# A helical minibinder on the active-site face of thioredoxin

The starting design was a 70-residue helical minibinder, modelled against the face of thioredoxin that carries its redox-active cysteines. All structures and contacts here were computed, and each gain or loss reflects a prediction about the interface, not a measured affinity.

Target sequence: METQIEHLNVKSIIENNGNVLLDFYAEWCGPCQKLLPTIHKLTDELKDDVLIQKVDVDDYQELAAKYSIRNIPTLIFFKNGKPVDRHTGLITERNLRDKINRLA

Starting design: SITRREIRRIMKLFVMGEIDREAFERILRKLSIEDLRLFIRYLREREHLMGELREMRIIVERELRRRLAQ

The predicted pose of the binder on its target:
Amino acid sequence: METQIEHLNVKSIIENNGNVLLDFYAEWCGPCQKLLPTIHKLTDELKDDVLIQKVDVDDYQELAAKYSIRNIPTLIFFKNGKPVDRHTGLITERNLRDKINRLA
Amino acid sequence: SITRREIRRIMKLFVMGEIDREAFERILRKLSIEDLRLFIRYLREREHLMGELREMRIIVERELRRRLAQ
Repeated sequence: METQIEHLNVKSIIENNGNVLLDFYAEWCGPCQKLLPTIHKLTDELKDDVLIQKVDVDDYQELAAKYSIRNIPTLIFFKNGKPVDRHTGLITERNLRDKINRLA
Repeated sequence: SITRREIRRIMKLFVMGEIDREAFERILRKLSIEDLRLFIRYLREREHLMGELREMRIIVERELRRRLAQ
């Protein structure tokens, strides 16, 4: 699958869904691995409230550059096609849930 | 030559603490000069994302210099 096609798919995800969370990560990133259980849990629990899309920065370097990703993990929150919040580094489940709830 | 997948695995092992510096250096001693250069390039492109990668790059560059001085 071409990088250009997947880049377009992320744009479509952002534009066609009300609430979107992009999770920029890498497999070699220790903090990203620590955050993974929280991301998985909230993806399941909040599927009706937000679409959580993981973005592997090793596979999507252009997309990471587009959003000025300077460290990982980085979470970018979108509401109705527009970025409304950004968080870098570890985050507790409670704080992440609070941020997602504010998108409502 | 060393693949991106192999580089990512070694990076994960080091960052997650599954190998220490000495073990990492032993891995590097098995790599060709070409592979060390690829590893350095891979790390340089990504080290802005995590400080541990800069640490790894410095270690790989030290091994490369050791080889070139022989």

The binder gathered around the target's Trp28, touching it with Arg8, Met11 and Lys12 from helix 1, Arg46 and Leu49 from helix 3, Met50 from the following loop and Leu53 from helix 4. Arg8 and Arg46 also formed salt bridges with target Asp58, to which Tyr42 made a hydrogen bond. At the edges, Leu49 reached target Ile69 and Ile72, and Met16 rested on target Gly30 and Gln33.

Each variant was built on and compared with the template, meaning the best design up to that point. All changes were in the binder.

## Helix 1 and the acidic patch

Arg4→Glu with Arg8→Glu gave a predicted loss, and the variant could not be placed confidently on the target. Arg4 had only grazed target Gln61, but Arg8 had paired with both Asp58 and Asp59. Two new carboxylates facing this acidic patch were probably repelled by it.

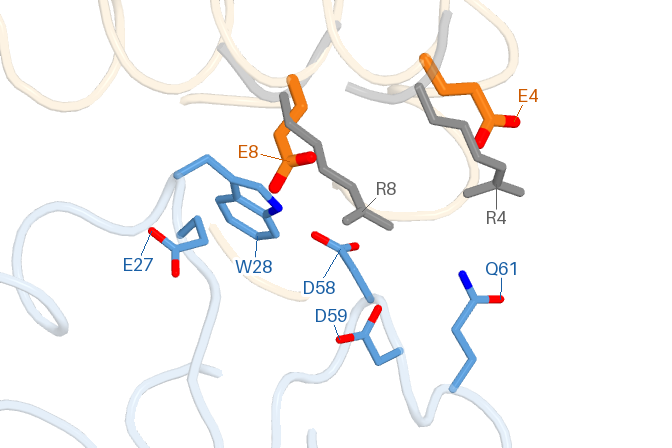
Arg4→Glu and Arg8→Glu near target Trp28, Asp58 and Asp59, with old side chains gray, new ones orange and target residues blue. The close-ups each come from a single predicted structure, whose polar contacts are dashed; the text follows the consensus of the predictions, so the two can differ.

Combining Arg4→Gln, Val15→Ile and Leu53→Phe also produced a predicted loss, without a reliable pose. Leu53 had lain against target Trp28, which Val15 just brushed. Larger side chains may have crowded the indole, though the removal of Arg4's charge could also have mattered.

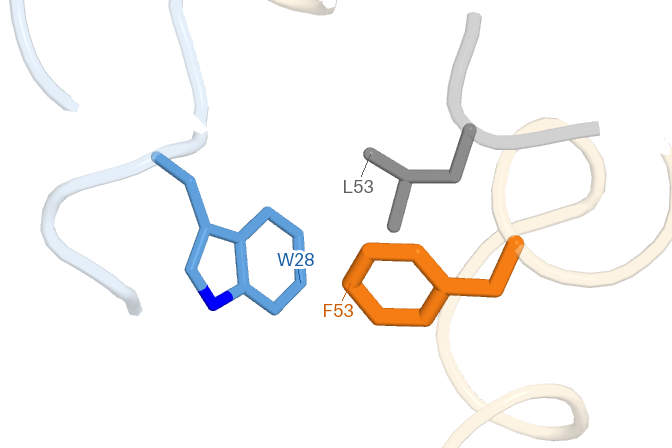
Leu53→Phe beside target Trp28.

Arg8→Ile with Arg46→Asn brought a predicted gain and became the template. Both arginines gave up their salt bridges, but Ile8 packed against target Glu27, Trp28 and Asp58, and Asn46 still touched Trp28. Binder Lys12 lost its Trp28 contact, while Arg4 moved in to form a salt bridge with Asp58 and a hydrogen bond to its backbone. One well-placed arginine may have served this aspartate better than two competing for it.

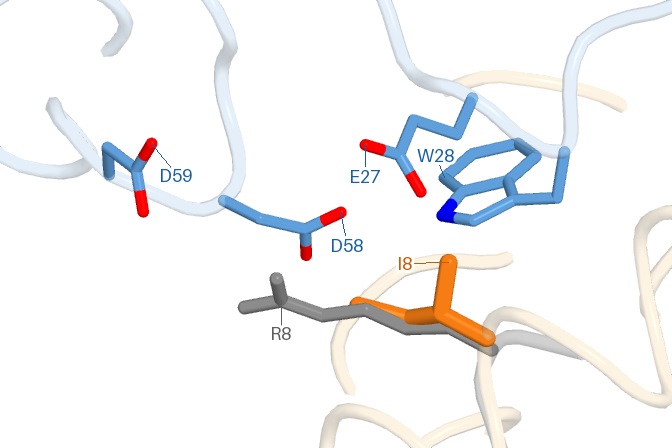
Arg8→Ile among target Glu27, Trp28, Asp58 and Asp59.

Lys12→Tyr with Gly51→Pro left the prediction essentially unchanged, and the template stayed. The tyrosine kept the lysine's contact with target Glu27 and extended to Gln33, while loop position 51 made no lasting contact either way. A salt bridge from binder Arg5 to Glu27 disappeared, perhaps offsetting the added packing.

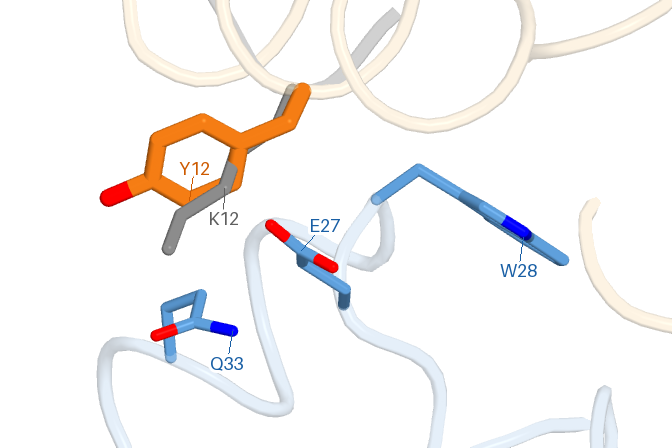
Lys12→Tyr near target Glu27, Trp28 and Gln33.

A large predicted loss followed Arg4→Leu with Tyr42→Val, and no dependable pose emerged. In the template, Arg4 and Tyr42 both hydrogen-bonded to target Asp58, and Tyr42 also bonded to and packed against Trp28. Neither aliphatic replacement could supply those polar interactions, so the aspartate was probably left without partners.

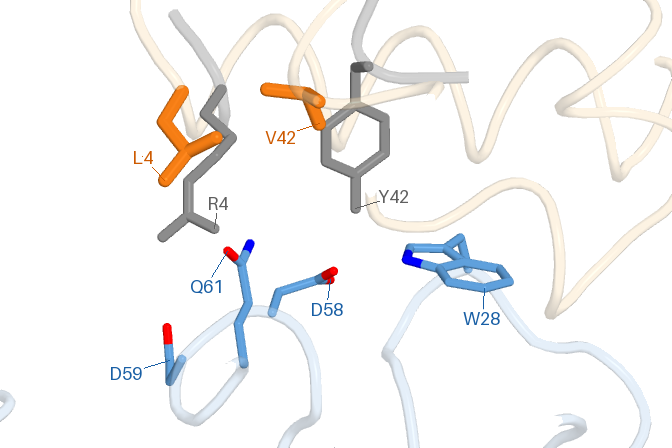
Arg4→Leu and Tyr42→Val near target Trp28, Asp58 and Asp59.

Ile8→Val with Met16→Arg came out as a predicted loss, with the placement uncertain. Valine, one carbon shorter, may have fallen short of the target's Glu27, Trp28 and Asp58. Arginine meanwhile put a charge where methionine had rested on target Gln33, and either change could have been responsible.

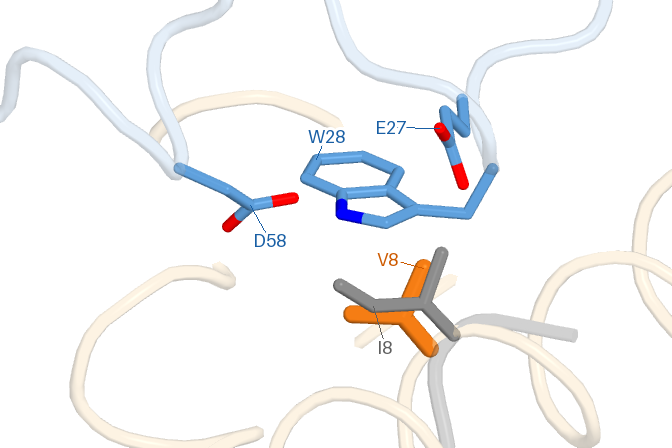
Ile8→Val facing target Glu27, Trp28 and Asp58.

## Helix 3 and the rim around Trp28

Lys12→Trp with Leu49→Tyr led to a predicted loss. Tyr49 preserved the backbone hydrogen bond to target Ile72 and reached Val57 and Ala64, though it left Arg70. Trp12 touched target Trp28 instead of Glu27. Elsewhere, binder Arg4 and Ile8 stopped packing on Asp58, and Met16 shifted from Gln33 to Gly30. The larger rings seem to have found new contacts at the expense of helix 1's seating.

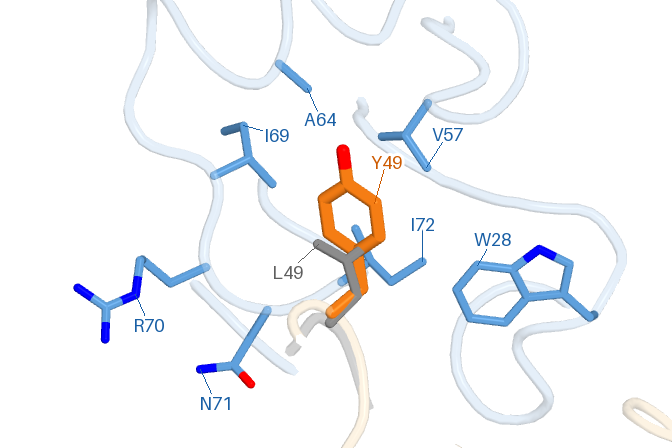
Leu49→Tyr among target Trp28, Val57, Ala64, Ile69 and Ile72.

For Lys12→Tyr, His48→Gly and Leu53→Gly together, the result was a large predicted loss and an unresolved pose. His48 had only skimmed target Ile69 and Arg70, while Leu53 had covered part of Trp28. The tyrosine had been tolerated earlier, so suspicion fell on the glycines, which together may have loosened the helices flanking the loop.

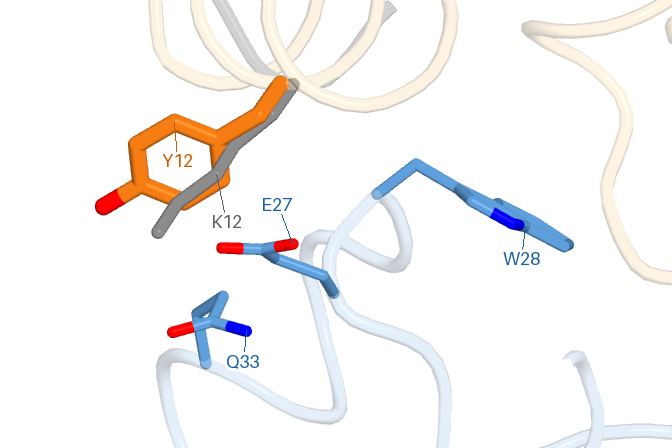
Lys12→Tyr with target Glu27, Trp28 and Gln33.

Met11→Gly, Lys12→Arg and Leu49→Phe likewise gave a large predicted loss, with no trustworthy placement. Glycine removed a side chain that had packed on target Trp28, and it generally destabilizes helices. Phenylalanine put a rigid ring where leucine had fitted among Trp28, Ile69, Arg70 and Ile72. The milder change beside Glu27 could not be judged separately.

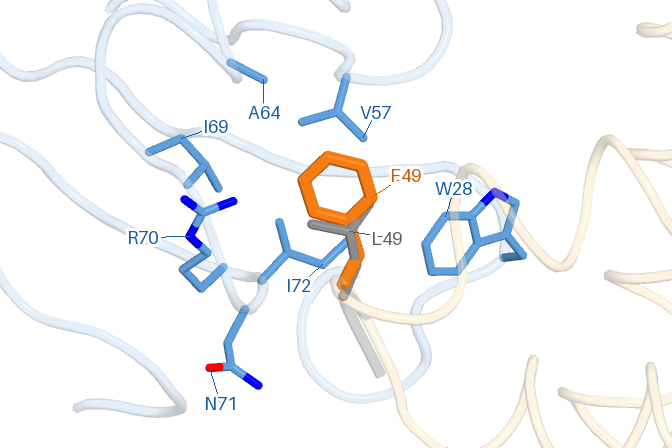
Leu49→Phe near target Trp28, Val57, Ile69 and Ile72.

Lys12→Tyr, Met50→Ser and Leu53→Gly yielded a large predicted gain, and all three entered the template. Tyr12 packed on target Glu27. Ser50 kept the methionine's contacts with Trp28 and Cys29 but not with Pro31 or Ile72, and Gly53 hardly reached Trp28. Binder His48 now lay against target Arg70 and made a backbone hydrogen bond to Asn71, while Glu52 bonded to the backbone of Gly30. Ile8 and Tyr42 stopped packing on Trp28, and the Arg5 salt bridge went.

Smaller side chains may have let this segment settle closer to the target's main chain. The earlier variant with Tyr12 and Gly53 had lacked His48 and retained Met50, so the difference lay in keeping the histidine, introducing the serine, or both.

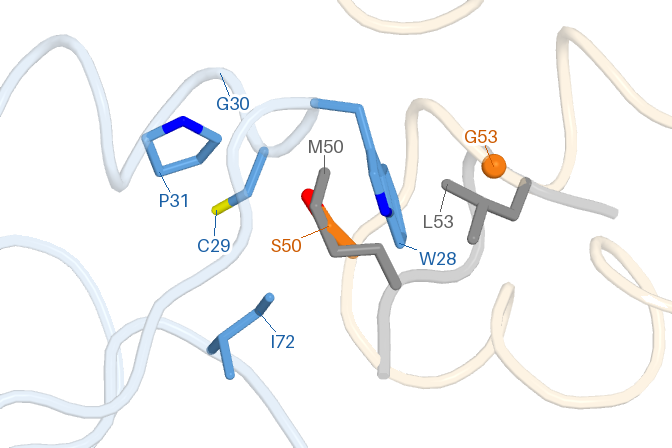
Met50→Ser and Leu53→Gly beside target Trp28, Cys29, Pro31 and Ile72.

Met16→Gln, His48→Tyr and Met56→Phe amounted to a large predicted loss. Gln16 replaced packing on target Gln33 with a hydrogen bond, and Phe56 lost the methionine's faint contact with Trp28. Tyr48 still leaned on Arg70, but the backbone bond to Asn71 was gone. That may have been the costly part, since an exposed side-chain bond to Gln33 would offer little in return.

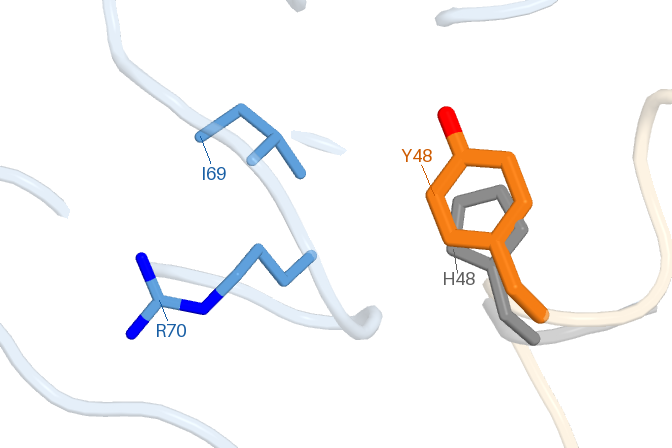
His48→Tyr next to target Ile69 and Arg70.

Val15→Leu, Met16→Leu and Leu49→Met, though all hydrophobic exchanges, resulted in a large predicted loss and no convincing pose. The original residues had packed on target Trp28, on Gln33, and on Trp28 and Ile72, respectively. Shape apparently mattered as well as hydrophobicity, but the contacts did not show which change was at fault.

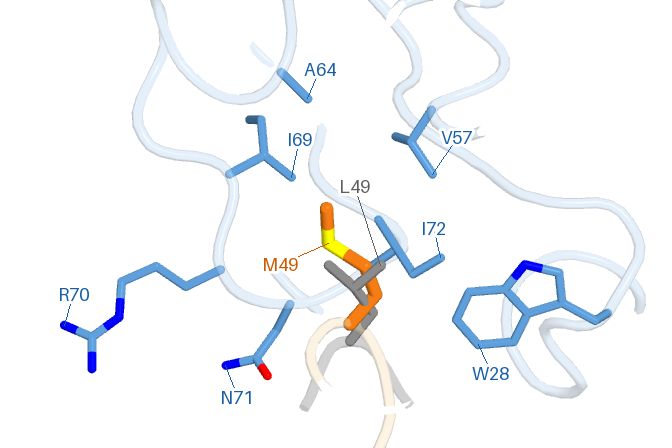
Leu49→Met near target Trp28, Ile69 and Ile72.

## The loop and its neighbors at Pro31 and Ile72

With Gly51→Pro and Glu52→Gly there was a predicted gain, and the pair was carried forward. Pro51 packed against target Pro31, where glycine had made no steady contact, and Gly52 gave up the glutamate's bond to Gly30. Binder Tyr12 spread onto Trp28 and Gln33, and Met56 packed on Trp28, while Val15's packing and Arg4's bond to the Asp58 backbone were lost. Pro51 had not reached the target in the older template, so the smaller residues now around it may have allowed a turn that brought the two rings together.

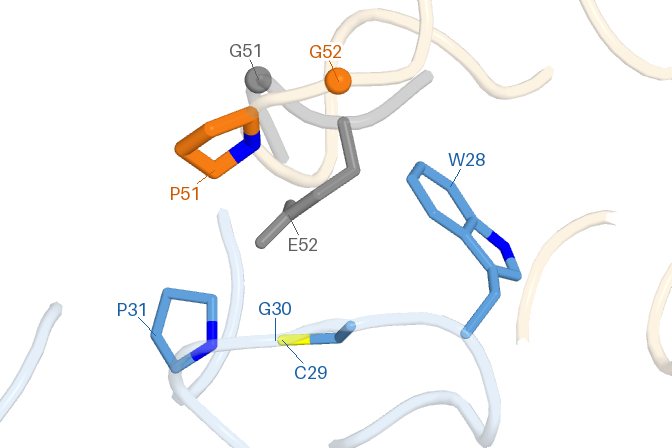
Gly51→Pro and Glu52→Gly beside target Cys29, Gly30 and Pro31.

Ile8→Leu with Leu49→Glu caused a large predicted loss and left the pose undetermined. Leu49 had packed on target Ile72 and bonded to its backbone, so a carboxylate there would probably have been partly buried against nonpolar surface. Leucine at position 8 also altered the branching against Glu27 and Asp58.

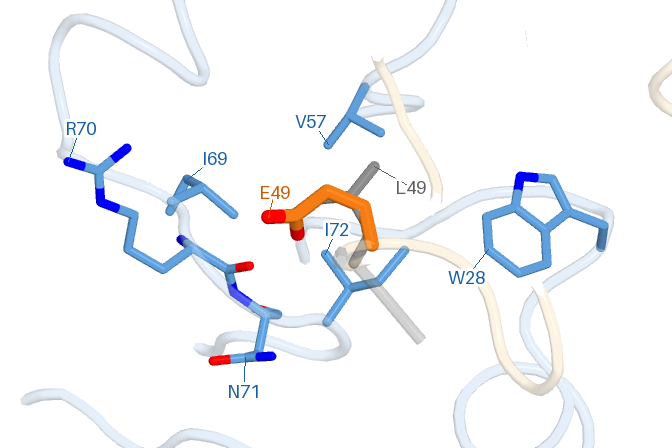
Leu49→Glu near target Trp28, Ile69 and Ile72, with the variant laid onto the template's pose.

Tyr12→Arg, Leu49→Pro and Pro51→Ile also registered a large predicted loss, with no credible placement. The changes removed the ring spanning target Glu27, Trp28 and Gln33, as well as the proline against Pro31. Proline at position 49, rigid and lacking an amide hydrogen, could have disrupted both the end of helix 3 and its backbone pairing with Ile72.

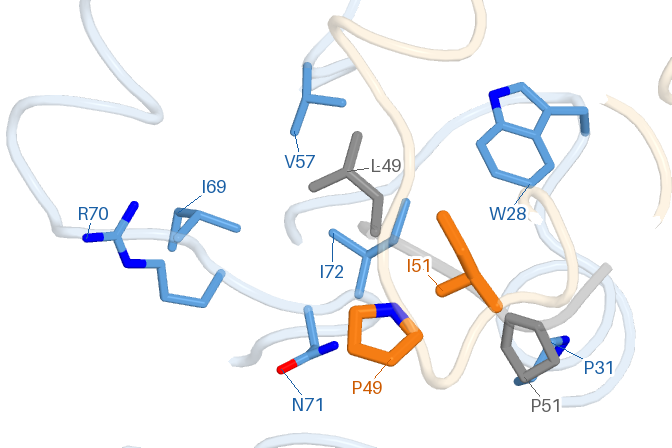
Leu49→Pro and Pro51→Ile near target Trp28, Pro31 and Ile72, with the variant superimposed on the template's pose.

From Val15→Ile with Leu49→Ile came a large predicted loss, again without a settled pose. Val15 had been only lightly in contact with target Trp28 and Gly30. Isoleucine branches nearer the backbone than leucine and may have hindered the approach of position 49 to Ile72, although Ile15 had also appeared in an earlier loss.

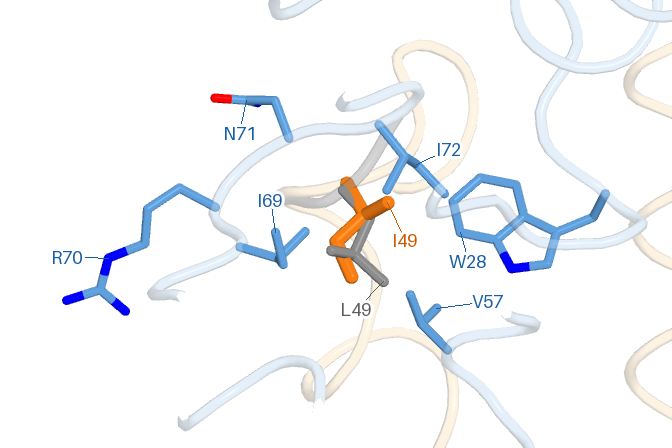
Leu49→Ile near target Trp28, Ile69 and Ile72, with the variant overlaid on the template's pose.

## What this face of thioredoxin wants

The best design carried Arg8→Ile, Lys12→Tyr, Arg46→Asn, Met50→Ser, Gly51→Pro, Glu52→Gly and Leu53→Gly. It had a confidently modelled interface and represented a large predicted gain over the start.

Final design: SITRREIIRIMYLFVMGEIDREAFERILRKLSIEDLRLFIRYLRENEHLSPGGREMRIIVERELRRRLAQ

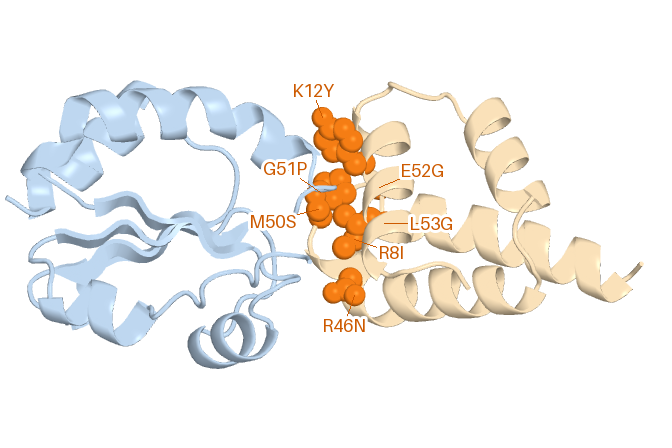
The final complex, with the target pale blue, the binder pale orange and side chains that differ from the start shown as orange spheres.

Because changes always came in groups, these preferences are inferences. The predictions favored enclosing target Trp28 with hydrophobic and aromatic side chains, here binder Met11, Tyr12, Tyr42 and Met56. At target Asp58 they favored one arginine, Arg4, together with the hydroxyl of Tyr42 and packing from Ile8. Methionine at binder position 16 suited target Gln33.

Along target Arg70 to Ile72, they favored backbone hydrogen bonds from His48 and Leu49. Every variant replacing either residue was a predicted loss, even with close relatives of leucine. Beside target Cys29 and Pro31, they favored a compact segment of Ser50, Pro51, Gly52 and Gly53.

The predictions argued against acidic side chains facing Asp58 or Ile72, against stripping Asp58 of its polar partners, and against adding bulk at binder positions 15, 48 and 49.